Designing a minibinder against a DinB-like domain-containing protein

The binder covers a surface of its target, a DinB-like domain-containing protein from Actinomycetota, where helices bearing methionines and aromatic residues meet several loops, one rich in proline. All structures and binding outcomes here are computed rather than measured.

Target sequence: MTDTTAPTTTSTNALVLDSLQRRMQALESLYEQAVTTMDLEHVNHFERPGVLPIAFSLFHYLNMHDASFMMLTGQAPIWNADWQARVQMTIDDHGKHRTVDEMIHQRIGSYEAYIEYQRAVFARSHAHLAALDPAELDRVVIPPPFPPQIASTYSARVAGPQGITVLDGWECWIYQHGLRHMGEIELARGLVGLNGMTS

The 74-residue starting binder, our first lead: KKFRFSRPILAALAAALWGDDDDDDDDDDEIEELADELAGISDDDLELLAAIVESSSASMSRFLRRLLAALQRQ

Modelled complex:
């Protein structure tokens, strides 16, 4: 019997994965609370030039989460023409490379369908993380040298000498990115007369 | 059904999602710089990129569509 050992790299990865799973669940709960306490009029509200609607912040993050999942897992995004036909985004684009003047026009057509899309994206990520071998966190997704377009990104700043790992992608592209846009949504809720959600 | 992404495809996807917008460069300059960086992309990867653009209709489509066009001109 030799099973009682000090923590190892595998044991450390299991702790990190457990923490990531719980943090992703908490992130989903914030997005769930947001969409269930707003309505279509709130999310499509136009405040003024230069202020992006909540509809932008919601779809921007969620669609980028969906696409980042593809980069991490190789699975195609959930979003497709059928989902667009159901959700009816006025601009079928998350807007990463678009201007504020373009994206102030972003609206959600079917709020019920949008919420279904949000739940599907998070549910797939939860199921994936629940089944993930902790050793997978160390797999290099983008090895060095980085192209210039990647080298300046936050995930490139986080990366160690081996490159951007699976863990780095989940942390930077999905988790931290989601919190940043939740901050935008919290602020914007005040503009439409709603309470914050941080308490 | 899972994609296996080569380094050029991962670079294209990462640029579309996370590319540096801090500079004053417009999208045309960014796309041409990336197309130059990816010069010599294989025909198989070019076909995969085209398939991603067509299947993803939305999530990365304008940037990747413009990148694809630039690569095809090479």

Mutations always refer to the binder, and each design is compared with the current lead.

1. Does M60N undermine the current lead's predicted binding? Result: No, it keeps pace, and the lead is unchanged. The loop methionine rests against target A67 and M70, whereas asparagine makes no lasting contact, so that packing seems dispensable.

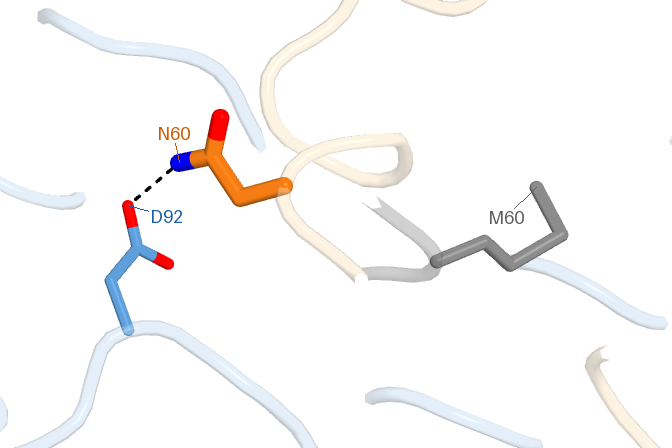
M60N near target D92, with the old binder overlaid on the new pose, the old side chain gray, the new orange and target residues blue. Here and below, any dashes link polar atoms that lie close in one sampled model; the text follows the consensus of the predictions, so the two can differ.

2. Had E37V, S55H and A58R been made, would the modelled binder hold on more firmly? Result: No, less firmly. Valine shifts from target P148 to P147, histidine reaches target A76, and arginine keeps target D92 but loses W79. Binder R62 also loses its salt bridge to target E102. No single mutation can be blamed.

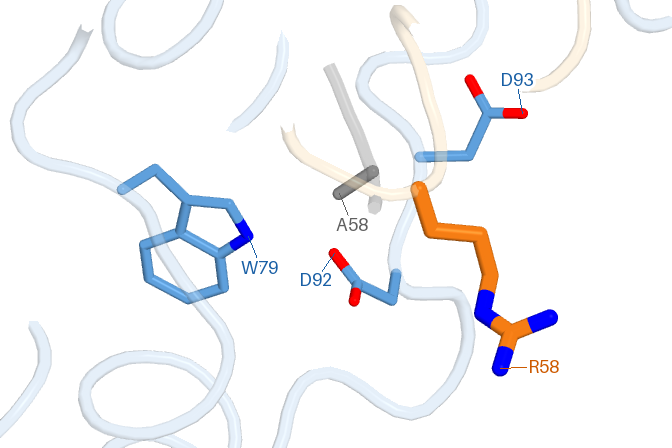
A58R with target W79, D92 and D93.

3. Do A14L and W18Y improve predicted binding, or are they a liability? Result: They improve it and are carried forward. In helix 1, leucine keeps alanine's contact with target I150 and adds I142 and W173. Tyrosine retains tryptophan's packing against target M64, W173 and H177, adds M71, and hydrogen-bonds to S68 and the W173 backbone. Fuller nonpolar packing and a well-placed hydroxyl may both help.

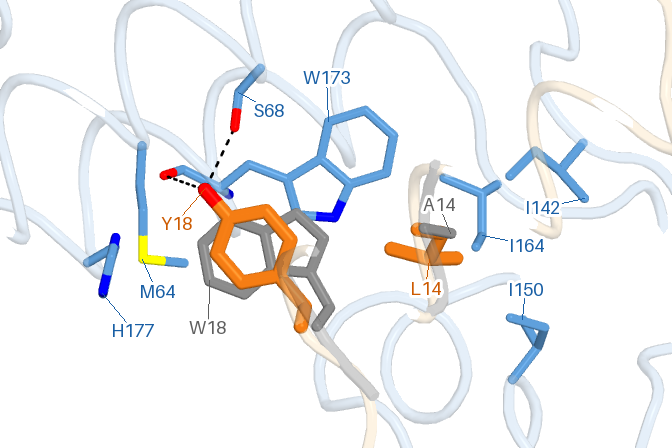
A14L and W18Y with target S68, I142, I150 and W173.

4. If you tried V53I and S56M, what would you anticipate for binding? Result: A large predicted decline. Position 53 in helix 3 still has no steady contact, and the loop methionine only grazes target P77. Binder F3 loses target M70 and A76, and binder K2 loses target G74, suggesting an indirect disturbance of the binder's N-terminus.

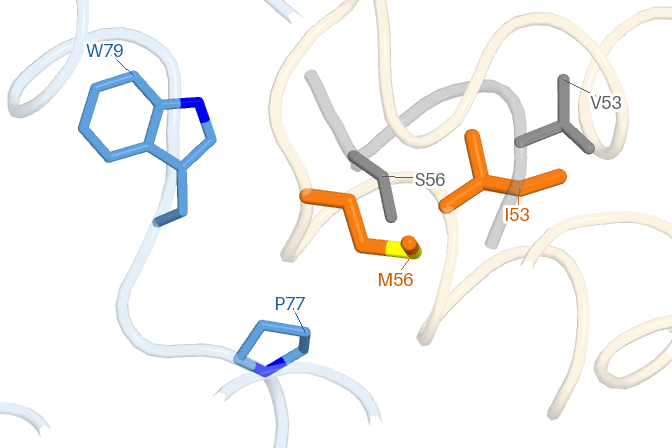
V53I and S56M with target P77 and W79.

5. With F5M, would the modelled complex be more or less stable? Result: More stable, and this becomes the current lead. Phenylalanine in this loop touches only target M70, while methionine also reaches M71 and G74. A flexible nonpolar chain may follow this surface better than a rigid ring.

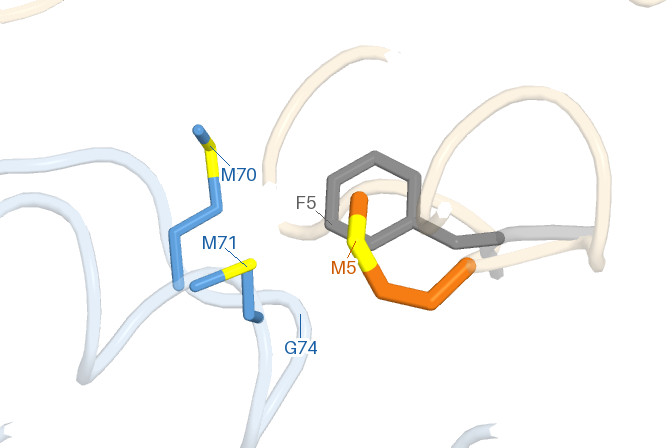
F5M with target M70, M71 and G74.

6. Do K1L, R7I and D24S undermine the current lead's predicted binding? Result: Yes, severely. Position 1 loses its backbone hydrogen bond to target A76. In helix 1, isoleucine lies against target P143, replacing arginine's hydrogen bonds to the P143 and P145 backbones. Position 24 has no steady contact either way. The first two mutations are likelier causes, but neither is isolated.

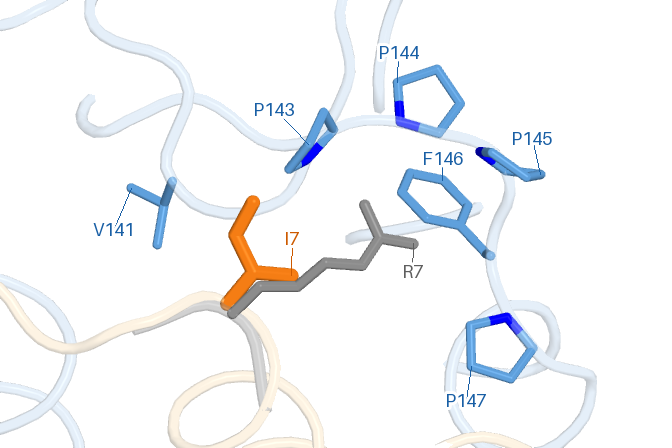
R7I with target P143, P144 and P145.

7. Had S56M, A58P and R62K gone in, would the predicted hold be firmer? Result: No, less firm. Methionine gains target M70 but loses serine's hydrogen bond to the W79 backbone. Proline gives up loop contacts with target F59, W79 and D92. Lysine in helix 4 loses arginine's contacts, including the salt bridge to target E102. This design cannot show which loss matters.

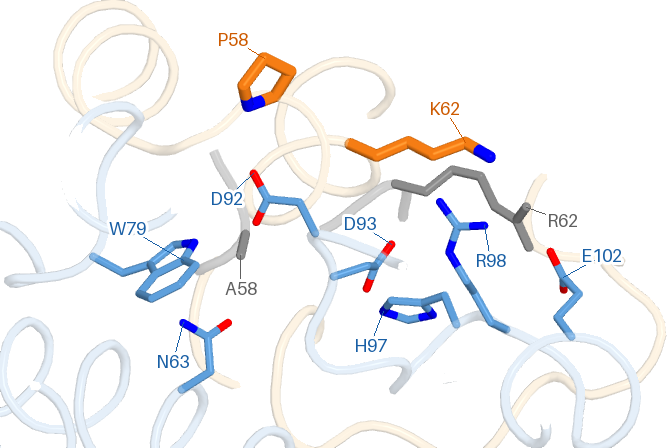
A58P and R62K with target W79, D92, R98 and E102.

8. Do L10Q and L13R improve predicted binding, or are they a liability? Result: They are a major liability. Between them, these helix 1 leucines cover target M70, M71, V141 and I142. Polar and charged replacements probably suit this greasy patch poorly, though the mutant cannot be placed reliably enough to read its contacts.

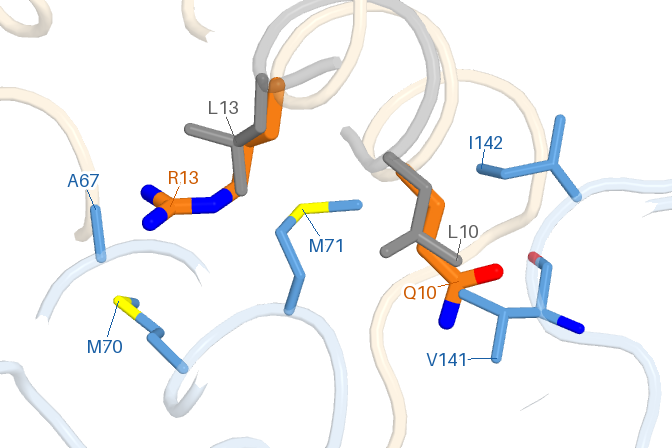
L10Q and L13R with target M70, M71, V141 and I142.

9. What would you anticipate from L10R alone? Result: A decline in predicted binding. Arginine still meets target V141 and I142, but trades packing against M71 for a hydrogen bond to its backbone. It also brings positive charge near target R139, a plausible cost that leucine avoids.

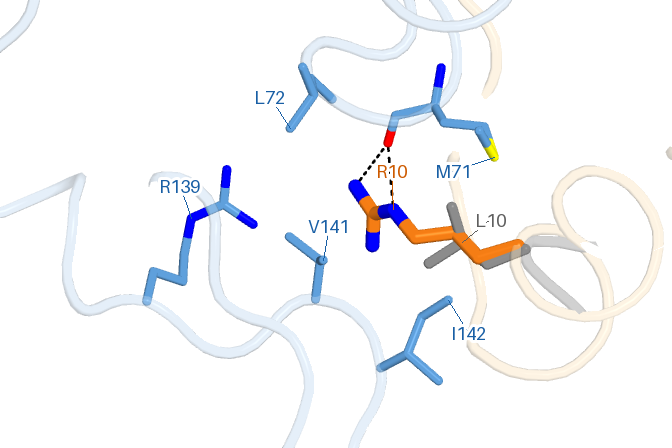
L10R with target M71, R139, V141 and I142.

10. If R7W went in, would the modelled complex be more or less stable? Result: Far less stable. Tryptophan lies against target I142 and P143 without arginine's hydrogen bonds, and binder A15 loses its backbone bond to target H97. Taken with design 6, this suggests that bulky nonpolar residues fit poorly at position 7.

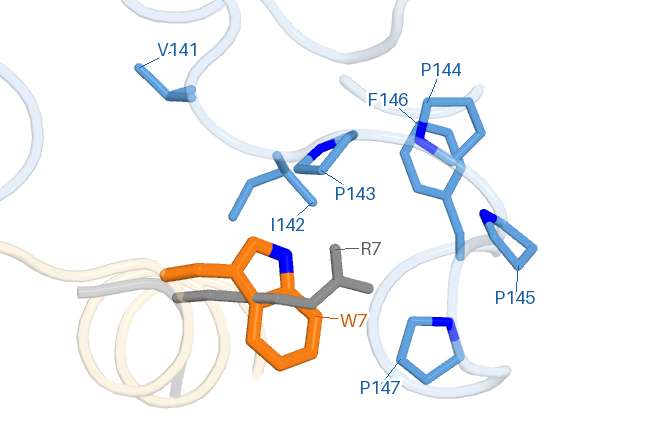
R7W with target I142, P143 and P145.

11. Does E37P undermine what the current lead does well? Result: Yes, predicted binding weakens. Glutamate rests on target P147, and proline loses that contact. Lacking a backbone amide hydrogen, proline may distort helix 2, which could explain why binder R7, A15 and D21 also lose contacts.

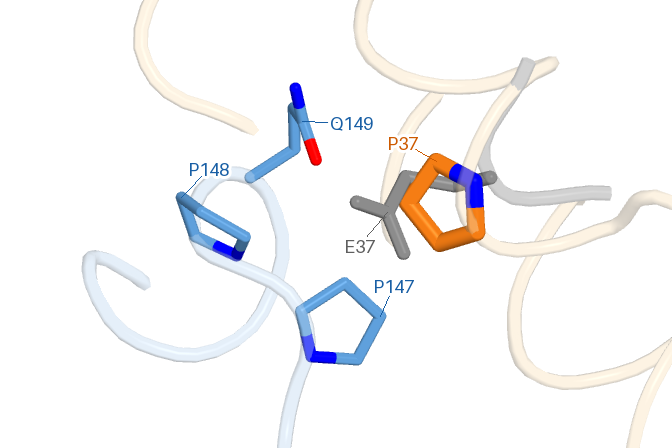
E37P with target P147, P148 and Q149.

12. Had A11V, S59G and M60N been made, would the modelled binder hold on more firmly? Result: Yes, more firmly, and all three join the current lead. Valine in helix 1 settles against target I150, which alanine only brushes. The two loop positions give up target N63, M70 and P77, while binder D20 gains a hydrogen bond to target S152. Valine's packing or glycine's flexibility may help, but neither is tested alone.

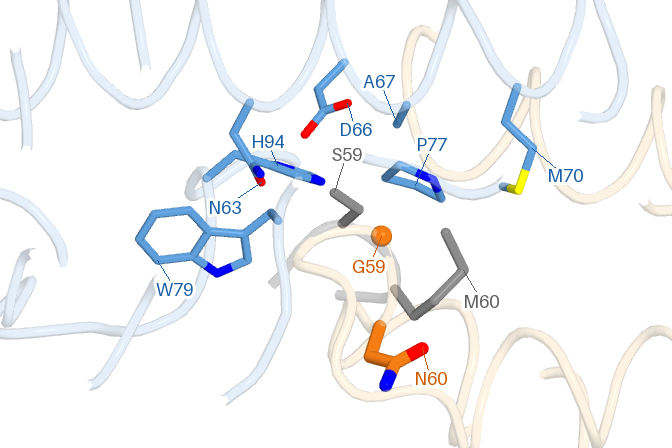
S59G and M60N with target N63, M70 and P77.

13. Do V11F, D21W and S61N improve predicted binding, or are they a liability? Result: They are a liability. Phenylalanine adds target I142 and P147 to valine's I150 contact. In the loops, tryptophan loses aspartate's hydrogen bond to target H97, and position 61 stays marginal. Binder A15 and D20 also lose hydrogen bonds, so the added bulk may cost more than its packing repays.

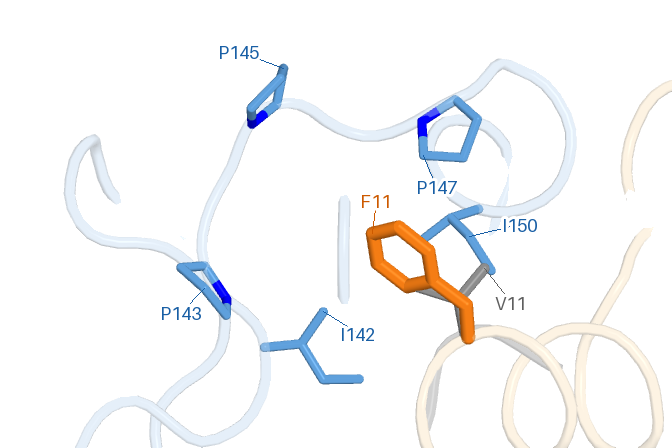
V11F with target I142, P147 and I150.

14. If you tried D21S, E37S and F63Y, what would you anticipate? Result: Essentially no predicted change, so the lead stays. Serine 21 preserves the hydrogen bond to target H97, and tyrosine in helix 4 leans on that histidine as phenylalanine does. Serine 37 only skims target P147, suggesting that glutamate's packing there is not essential.

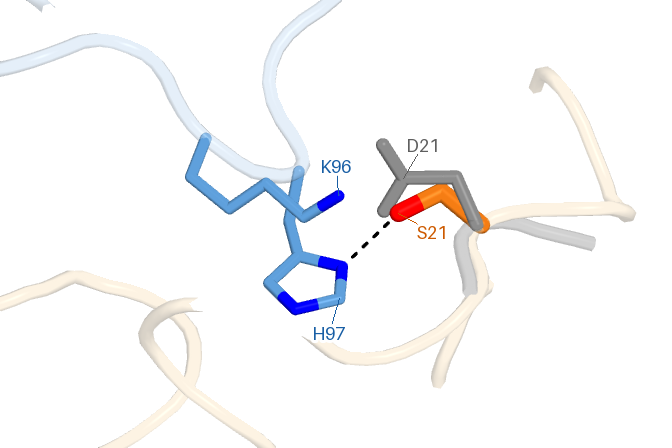
D21S with target K96 and H97.

15. With L13M and E33S, would the modelled complex be more or less stable? Result: About equally stable, and neither is kept. Methionine preserves leucine's nonpolar contacts with target M70 and M71. Serine in helix 2 turns a glancing contact with target Q149 into a hydrogen bond, without evident benefit.

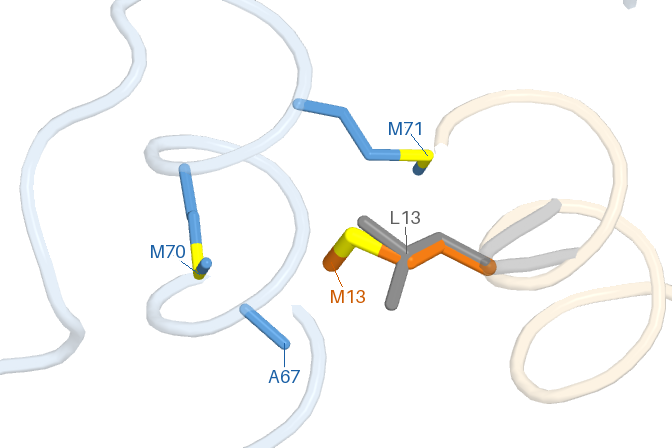
L13M with target A67, M70 and M71.

16. Do R7S, A58P and R62K undermine the current lead's predicted binding? Result: No, the design keeps pace, without replacing the lead. Serine loses the hydrogen bond to target P145, proline sheds only faint contacts, and lysine loses the salt bridge to target E102. Both bonds appear dispensable here, although new contacts from binder V11, L14 and N60 may compensate.

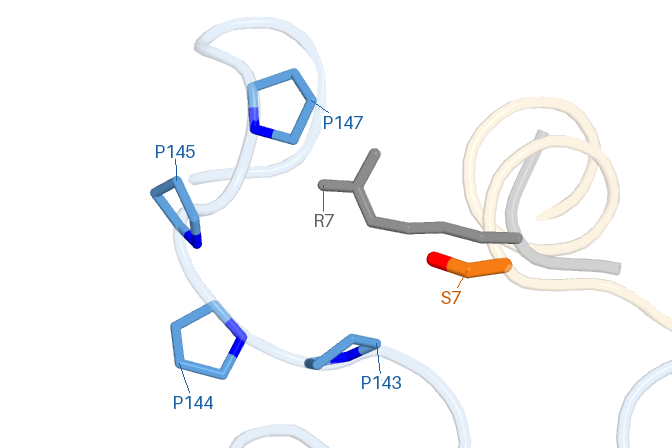
R7S with target P143, P144 and P145.

The best overall is design 12, which carries F5M, A11V, A14L, W18Y, S59G and M60N and is predicted to bind far better than the start.

Final sequence: KKFRMSRPILVALLAALYGDDDDDDDDDDEIEELADELAGISDDDLELLAAIVESSSAGNSRFLRRLLAALQRQ

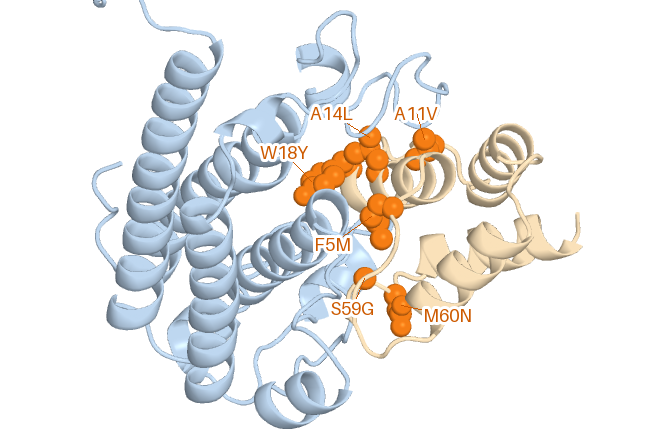
The final complex, with the target pale blue, the binder pale orange and side chains that differ from the start as orange spheres.

The predictions favor an interface built on binder helix 1. Nonpolar side chains at 10, 11, 13, 14 and 17 cover the target's methionines and its V141, I142 and I150, with leucine or methionine acceptable at 13. Tyrosine at 18 combines aromatic packing with hydrogen bonds to target S68 and W173. In the binder's flanking loops, the favored design has phenylalanine at 3 and methionine at 5 against target M70, and a small hydrogen-bonding residue at 21 beside target H97.

The predictions disfavor arginine at binder position 10, polar residues at 10 and 13 together, bulky nonpolar residues at 7 and proline at 37. S56M and the added aromatics at 11 and 21 are also suspect, though they appear only in combinations. Binder positions 58 to 60 and 62 seem more forgiving, since they can lose contacts without weakening predicted binding.